A nanobody against a KTSC domain-containing protein

The surface covered by the nanobody was formed mainly by β-strands, with adjoining loops and a little helix at its margins, and it mixed aromatic side chains with acidic and basic ones. It belonged to a KTSC domain-containing protein from Paraburkholderia phytofirmans, of which the sequence below may represent one domain. All structures and outcomes were computed, so statements about binding describe the quality of a predicted interface, untested by experiment.

Target: MQTIIVDHEVKLVDVKFENLTSGGYEDLKVLNTRGASQEFYDVYLYSPKQGIYVFNKELSDIPCLQADAKRKQVIGACFHESSCENWEERYTLSARGVLSLIERRGTYCDPTGQTYFYVDRFKNGKHIYSKVTPLSPSTGQ

Starting nanobody: EVQLVESGGGLVQTGDSLRLSCAASGSSLNPLYMAWFRQAPGKQRELVARVFYSGVTDYADFAKVRFTISRDTAKQTVYLQMSSLRPEDTAVYYCAVLRRGRDYWGQGTQVTVSS

Modelled complex:
Amino acid sequence: MQTIIVDHEVKLVDVKFENLTSGGYEDLKVLNTRGASQEFYDVYLYSPKQGIYVFNKELSDIPCLQADAKRKQVIGACFHESSCENWEERYTLSARGVLSLIERRGTYCDPTGQTYFYVDRFKNGKHIYSKVTPLSPSTGQ
Amino acid sequence: EVQLVESGGGLVQTGDSLRLSCAASGSSLNPLYMAWFRQAPGKQRELVARVFYSGVTDYADFAKVRFTISRDTAKQTVYLQMSSLRPEDTAVYYCAVLRRGRDYWGQGTQVTVSS
Repeated sequence: MQTIIVDHEVKLVDVKFENLTSGGYEDLKVLNTRGASQEFYDVYLYSPKQGIYVFNKELSDIPCLQADAKRKQVIGACFHESSCENWEERYTLSARGVLSLIERRGTYCDPTGQTYFYVDRFKNGKHIYSKVTPLSPSTGQ
Repeated sequence: EVQLVESGGGLVQTGDSLRLSCAASGSSLNPLYMAWFRQAPGKQRELVARVFYSGVTDYADFAKVRFTISRDTAKQTVYLQMSSLRPEDTAVYYCAVLRRGRDYWGQGTQVTVSS
């Protein structure tokens, strides 16, 4: 039996079990909306050796965390209405709970208002691809 | 969630060198870029230099010869080495980080170059 103490009010709908690792066990996500992002989760990975759920800070710090079960990956991405603030980060997650960023894409604006699109890709922790493309304000593309 | 602390500013004379440092904390993963901007009184904030996670650097024209941006990814720290300083370099220098679609800014460090 395990007791998990949380620092906020938790409703039943805010508690989800989801397989986030390649280990075949369901992990615990507890909704904890905080900061500027819409949604965070306090993430606890199931440890079959210990028989308990173990808090994982790195996963808990990813806004709008989602699993991609087909790819055995996790995604952080929140919808934003500003063209300057869109982003998506894709990670592999080992059975031991280790995150590795493999791809990110999104938009940003410089102080003059010019919008840019970026894509970065990574393999084994090393950067393997980078592209930054200015977007035309009149086309939004 | 990301906090930036600049240091290294101060009063110097024309021709001096100065090295600014900016340490990022609270970040668990690499930002898209780390950068230095500056703002003189009555003027718009302008890019000085930035370094993308890829290692690619981007400099304003006035900085290309005299300033060098670098980073220590293990410490999540970015530096600006400024050489041959001129009175027109007087400004508040701001560290900036872009992460997950958001700009994060330090509180700034004053650089004053006397003639």

Residues were numbered sequentially along each chain, without an antibody numbering scheme. In the starting model, the nanobody's CDR1 lay against target R104, Y108 and Y118, its CDR2 against F122 and H127, and its CDR3 against Y108 and a patch around W87 and E89. Framework residue F37 rested on target P111. Each step changed the nanobody and was compared with the current lead, initially the starting design.

1. The CDR1 changes L32M and Y33K were predicted to diminish binding sharply. L32 had rested against target Y108 and Y118, and Y33 against Y108, whereas the variant could not be placed reliably on the target. Methionine is hydrophobic but more flexible than leucine, and lysine replaces a flat ring with a charged chain. Either could have loosened the fit against the tyrosines.

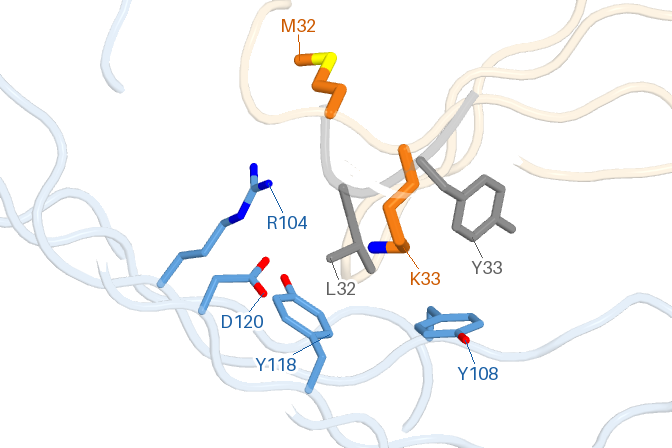
L32M and Y33K laid onto the earlier pose near target R104, Y108 and Y118, with old side chains in gray, new ones in orange and target residues in blue. In every panel, a dashed line is a polar contact in that particular model; the text goes by what most predictions agree on, which may be fewer bonds.

2. With P31A and Y33F in CDR1 and Y53S in CDR2, the modelled interaction became much weaker. The backbone of P31 had hydrogen-bonded to target R104, Y33 had touched Y108, and Y53 had lain against F122 and H127. Alanine keeps the backbone carbonyl but lacks proline's rigidity, which may have mattered for the loop's shape. No dependable pose emerged, and the three effects could not be separated.

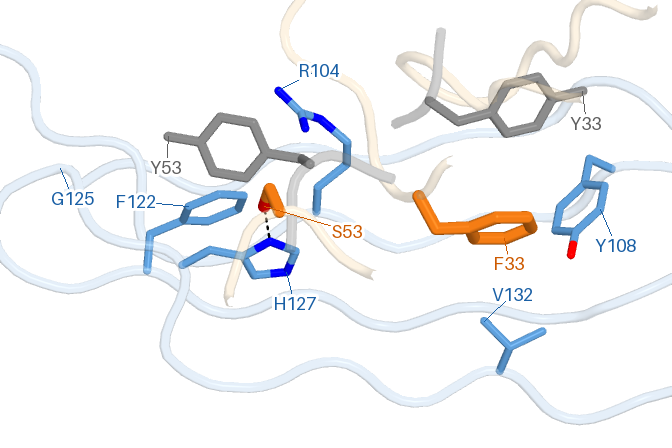
Y53S and Y33F near target R104, Y108, F122 and H127.

3. Combining Y53F in CDR2 with R100Q in CDR3 was predicted to diminish binding. R100 had formed a salt bridge with target E89, lain against P63 and W87, and hydrogen-bonded to Y91, the D61 backbone and, through its own backbone, W87. Neutral glutamine cannot form that salt bridge, a likelier cost than removing a hydroxyl from the ring that faced target F122 and H127. The variant's position was too uncertain to confirm this.

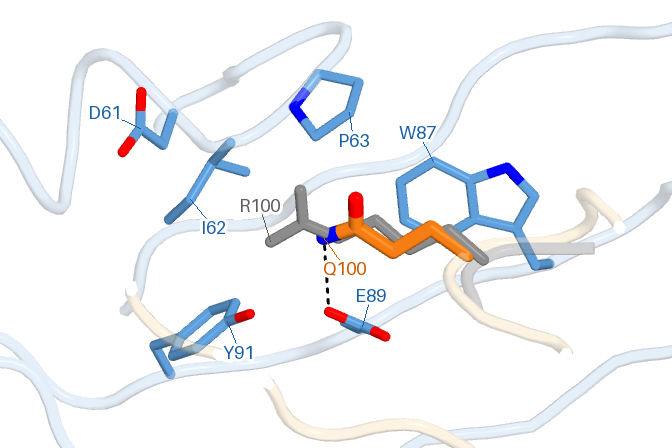
R100Q near target D61, P63, W87, E89 and Y91.

4. N30V in CDR1, S54Y in CDR2 and R100V in CDR3 together weakened the modelled interaction greatly. Valine at 100 had neither the reach nor the charge to pair with target E89. N30 had bonded to target R104 through its backbone, which a branched side chain might have disturbed, and tyrosine added bulk where S54 had met H127. These remained possibilities, since the model settled on no clear arrangement.

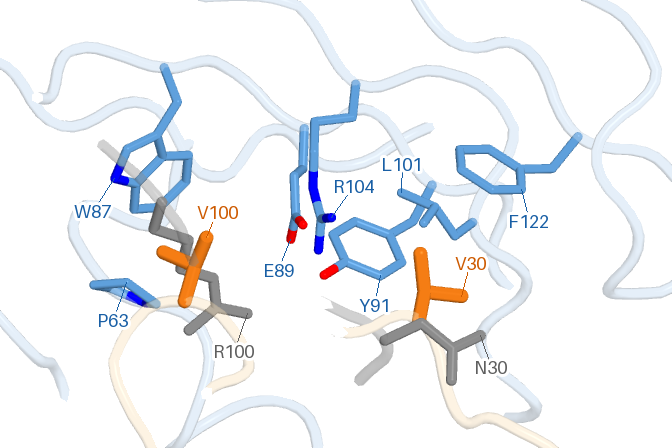
R100V and N30V near target W87, E89, Y91 and R104.

5. A large fall in predicted binding followed L29I and Y33K in CDR1 with S54N in CDR2. L29 had made no lasting contact, S54 had touched target H127, and the variant had no trustworthy pose. As in step 1, lysine displaced the ring beside target Y108, hinting that this site preferred an aromatic partner.

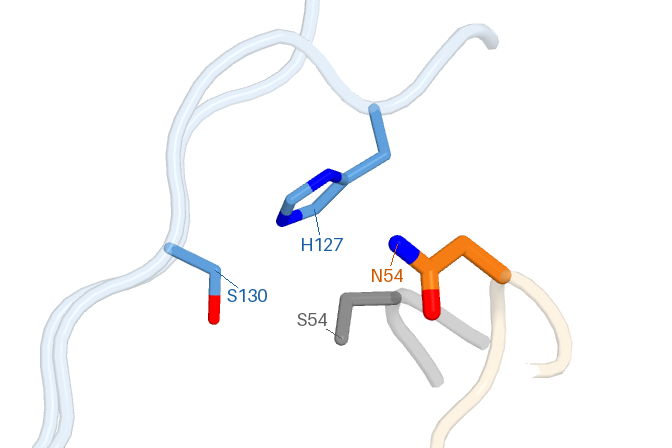
S54N laid onto the earlier pose near target H127 and S130.

6. The CDR1 changes L29R and L32E, with R100Y in CDR3, made the modelled interaction far weaker. Position 29 had no stable contact to lose, but glutamate put a charge where L32 had met target Y108 and Y118, and tyrosine could not preserve the salt bridge to E89. Both seemed poor matches, although no reliable complex was obtained. The starting design remained the current lead.

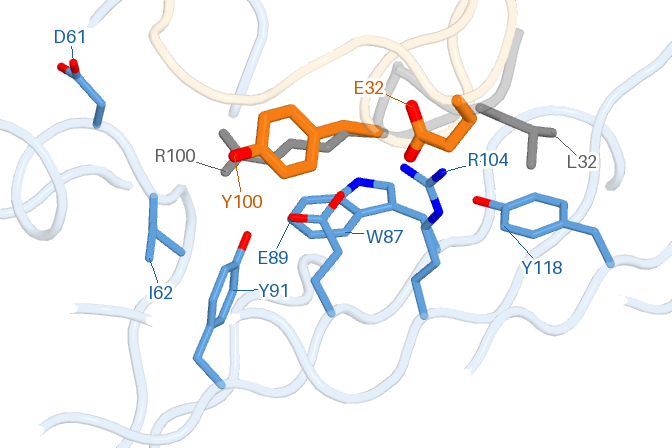
R100Y and L32E laid onto the earlier pose near target W87, E89, R104 and Y118.

7. Y33F in CDR1, V56I in CDR2 and D103F in CDR3 were predicted to boost binding greatly. D103 had only grazed target C109, whereas F103 lay against Y108 and D110. The ring plausibly added buried surface while removing a negative charge near the acidic D110. F33 kept the contact with target Y108, and position 56 made no lasting contact before or after. Elsewhere, nanobody R50 gained a hydrogen bond to target Y108 and R102 a salt bridge with E85, while R100 lost its backbone-mediated bonds to D61 and W87. D103F was the likeliest contributor, though it was not isolated, and all three changes entered the current lead.

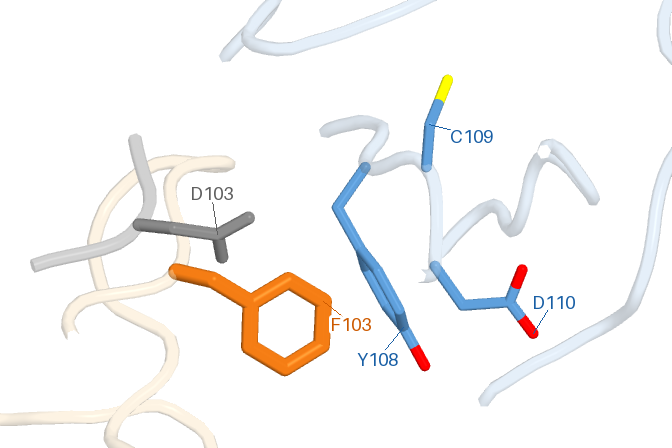
D103F near target Y108, C109 and D110.

8. Introducing F33G in CDR1 with L98F and G101N in CDR3 was predicted to diminish binding severely. F33 and L98 had both pressed against target Y108, and G101 had brushed E85, T107, Y108 and Y118. Glycine removed a ring from this cluster, while the larger residues at 98 and 101 may have crowded it. The variant could not be positioned with any certainty.

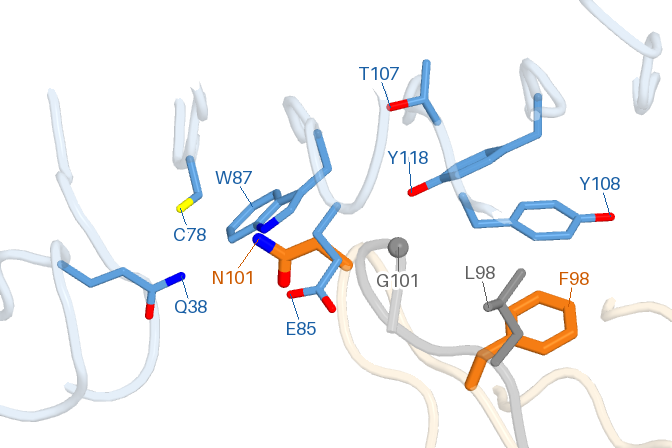
G101N and L98F laid onto the earlier pose near target E85, T107, Y108 and Y118.

9. The modelled interaction grew much weaker with S28N in CDR1 and L98F and F103L in CDR3. N28 made a marginal new contact with target E58, and F98 still touched Y108, but L103 did not hold the contacts with Y108 and D110. Nanobody S54 also lost target H127, and R102 its salt bridge with E85. Hydrophobicity alone therefore seemed insufficient at 103, although the bulkier F98 may have shifted the loop.

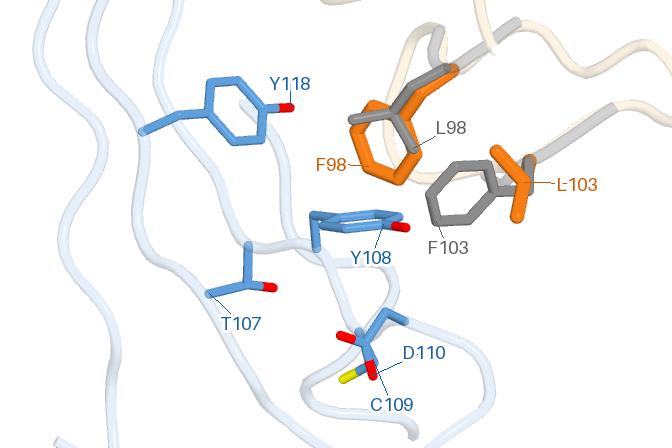
F103L and L98F near target Y108, D110 and Y118.

10. Y53S in CDR2 and R99L in CDR3 strengthened the modelled interaction. Y53 had rested on target F122, whereas S53 hydrogen-bonded to R104 and H127, suggesting that a small hydroxyl group suited these polar neighbours. Position 99 had no stable contact as either residue, so any contribution from it went unexplained. Both changes joined the current lead. Because Y33F and Y53S now coexisted in a favourable design, the loss in step 2 probably reflected P31A or the different background.

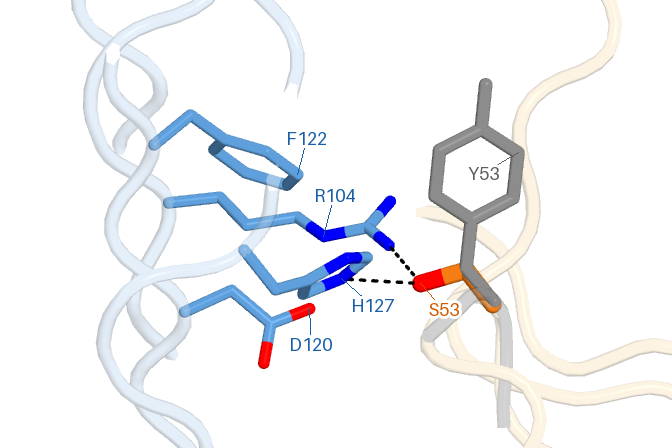
Y53S near target R104, D120, F122 and H127.

11. F52M and S54A in CDR2, with G101S in CDR3, left predicted binding essentially unchanged. M52 kept the contact with target V132, and A54 that with H127. Where glycine had made only glancing contacts, S101 lay against target E85 and W87 and hydrogen-bonded to Y118 and the backbones of N86 and T107. Nanobody S53 also gained a bond to target D120. These additions brought no net benefit, perhaps because burying polar groups costs their interactions with water, and the changes were not retained.

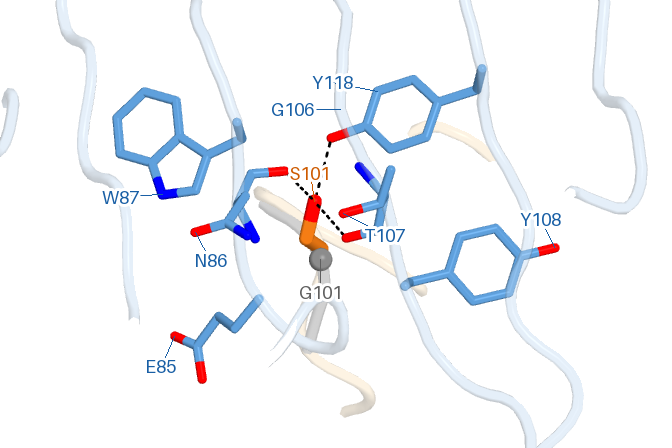
G101S near target E85, N86, W87, T107 and Y118.

12. S53D and S54E in CDR2, together with F103N in CDR3, were predicted to diminish binding steeply. In the current lead, S53 bonded to target R104 and H127, S54 touched H127, and F103 covered Y108, D110 and P111. Asparagine gave up that ring, and the new acids might have been repelled by target D120 despite the nearby R104. No convincing pose was available to tell these apart.

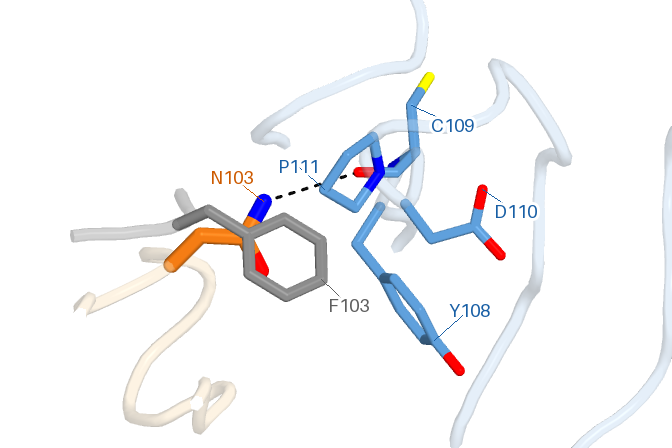
F103N near target Y108, C109, D110 and P111.

13. Pairing S54W in CDR2 with the CDR3 reversion F103D left the modelled interaction far weaker. The nanobody shifted, with W54 lying against target Y108, Y118, D120, S130 and V132 instead of H127, while D103 held no lasting contact. Nanobody L32 gained contact with target R104 and S53 a bond to D120, but F37 lost P111, R50 lost Y108 and F52 lost V132. The tryptophan's broad contacts apparently could not compensate for the displacement and the missing phenylalanine.

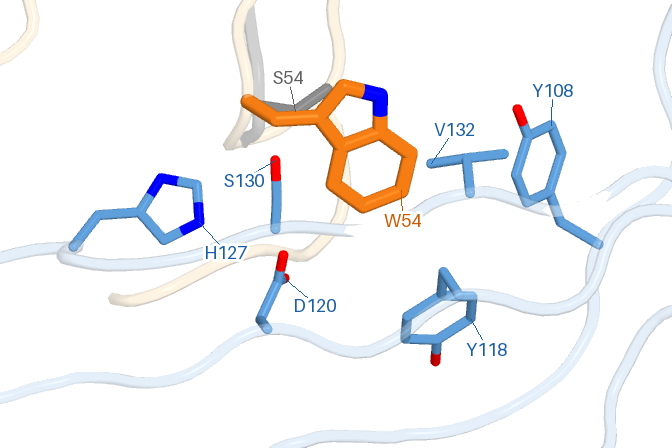
S54W near target Y108, Y118, D120, H127 and V132, with the old binder laid onto the new pose.

14. Predicted binding dropped heavily with R50S in CDR2 and R100I in CDR3. R50 had hydrogen-bonded to target Y108, and R100 had lain against P63 and W87 while pairing with E89. Serine was probably too short to keep the former bond, and isoleucine had no charge for the salt bridge. The variant found no well-defined position.

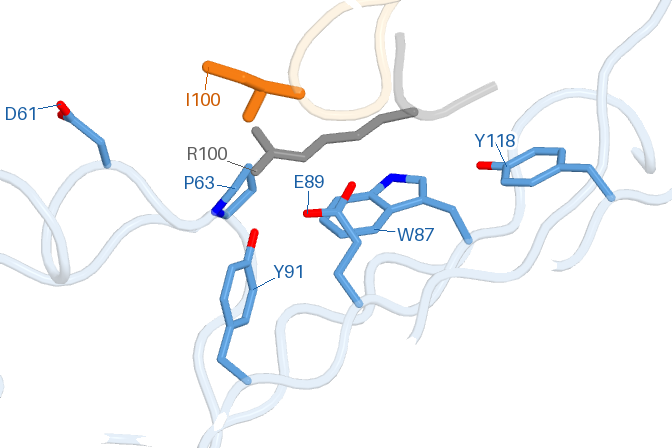
R100I laid onto the earlier pose near target P63, W87, E89 and Y91.

15. R50E in CDR2, again with R100I in CDR3, also made the modelled interaction much weaker and left the pose unresolved. Glutamate reversed the charge of the residue that had bonded to target Y108, while E89 again lacked its partner. R100I may have sufficed for both losses, so the importance of R50 remained open.

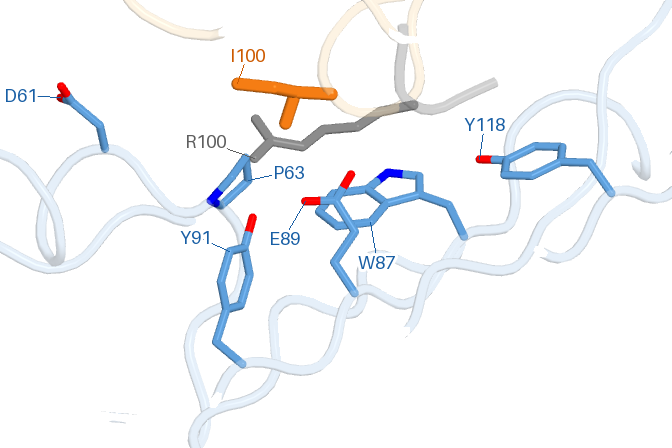
R100I from the R50E variant, laid onto the earlier pose near target P63, W87 and E89.

The best design overall came from step 10 and carried Y33F, Y53S, V56I, R99L and D103F. Its interface was modelled with confidence, and its predicted binding was far stronger than that of the starting nanobody.

Final nanobody: EVQLVESGGGLVQTGDSLRLSCAASGSSLNPLFMAWFRQAPGKQRELVARVFSSGITDYADFAKVRFTISRDTAKQTVYLQMSSLRPEDTAVYYCAVLLRGRFYWGQGTQVTVSS

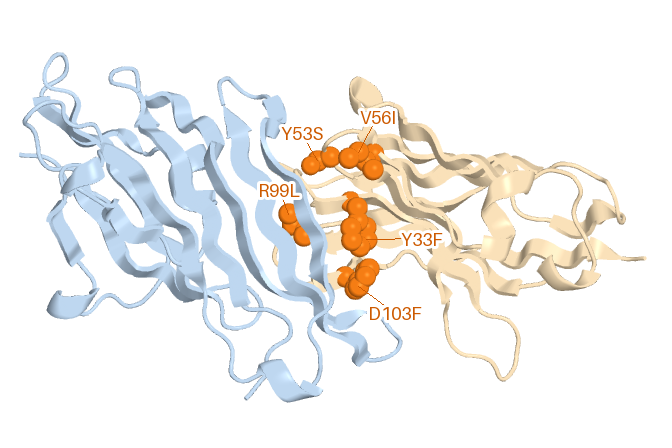
The final complex, with the target in pale blue, the nanobody in pale orange and side chains that differ from the start as orange spheres.

The predictions favoured a hydrophobic cluster around target Y108, Y118 and P111. The nanobody supplied it through phenylalanines at 33 and 103, leucines at 32 and 98, and framework F37 and W105, with R50 hydrogen-bonding to Y108. Beside this cluster, the acidic target residues E89 and E85 were met by arginines at 100 and 102. Target R104 and H127 suited a small polar residue at 53, with the backbone of N30 and P31 also engaging R104. Serine or alanine fitted at 54, and phenylalanine or methionine at 52 against target V132, while nanobody S27 bonded to target K57 and D61 at the margin. Since changes always came in groups, the cautions applied to patterns more than to single substitutions. The models disfavoured designs that replaced R100, removed the ring at 33 or 103, enlarged L98, or put bulky or acidic residues at 54.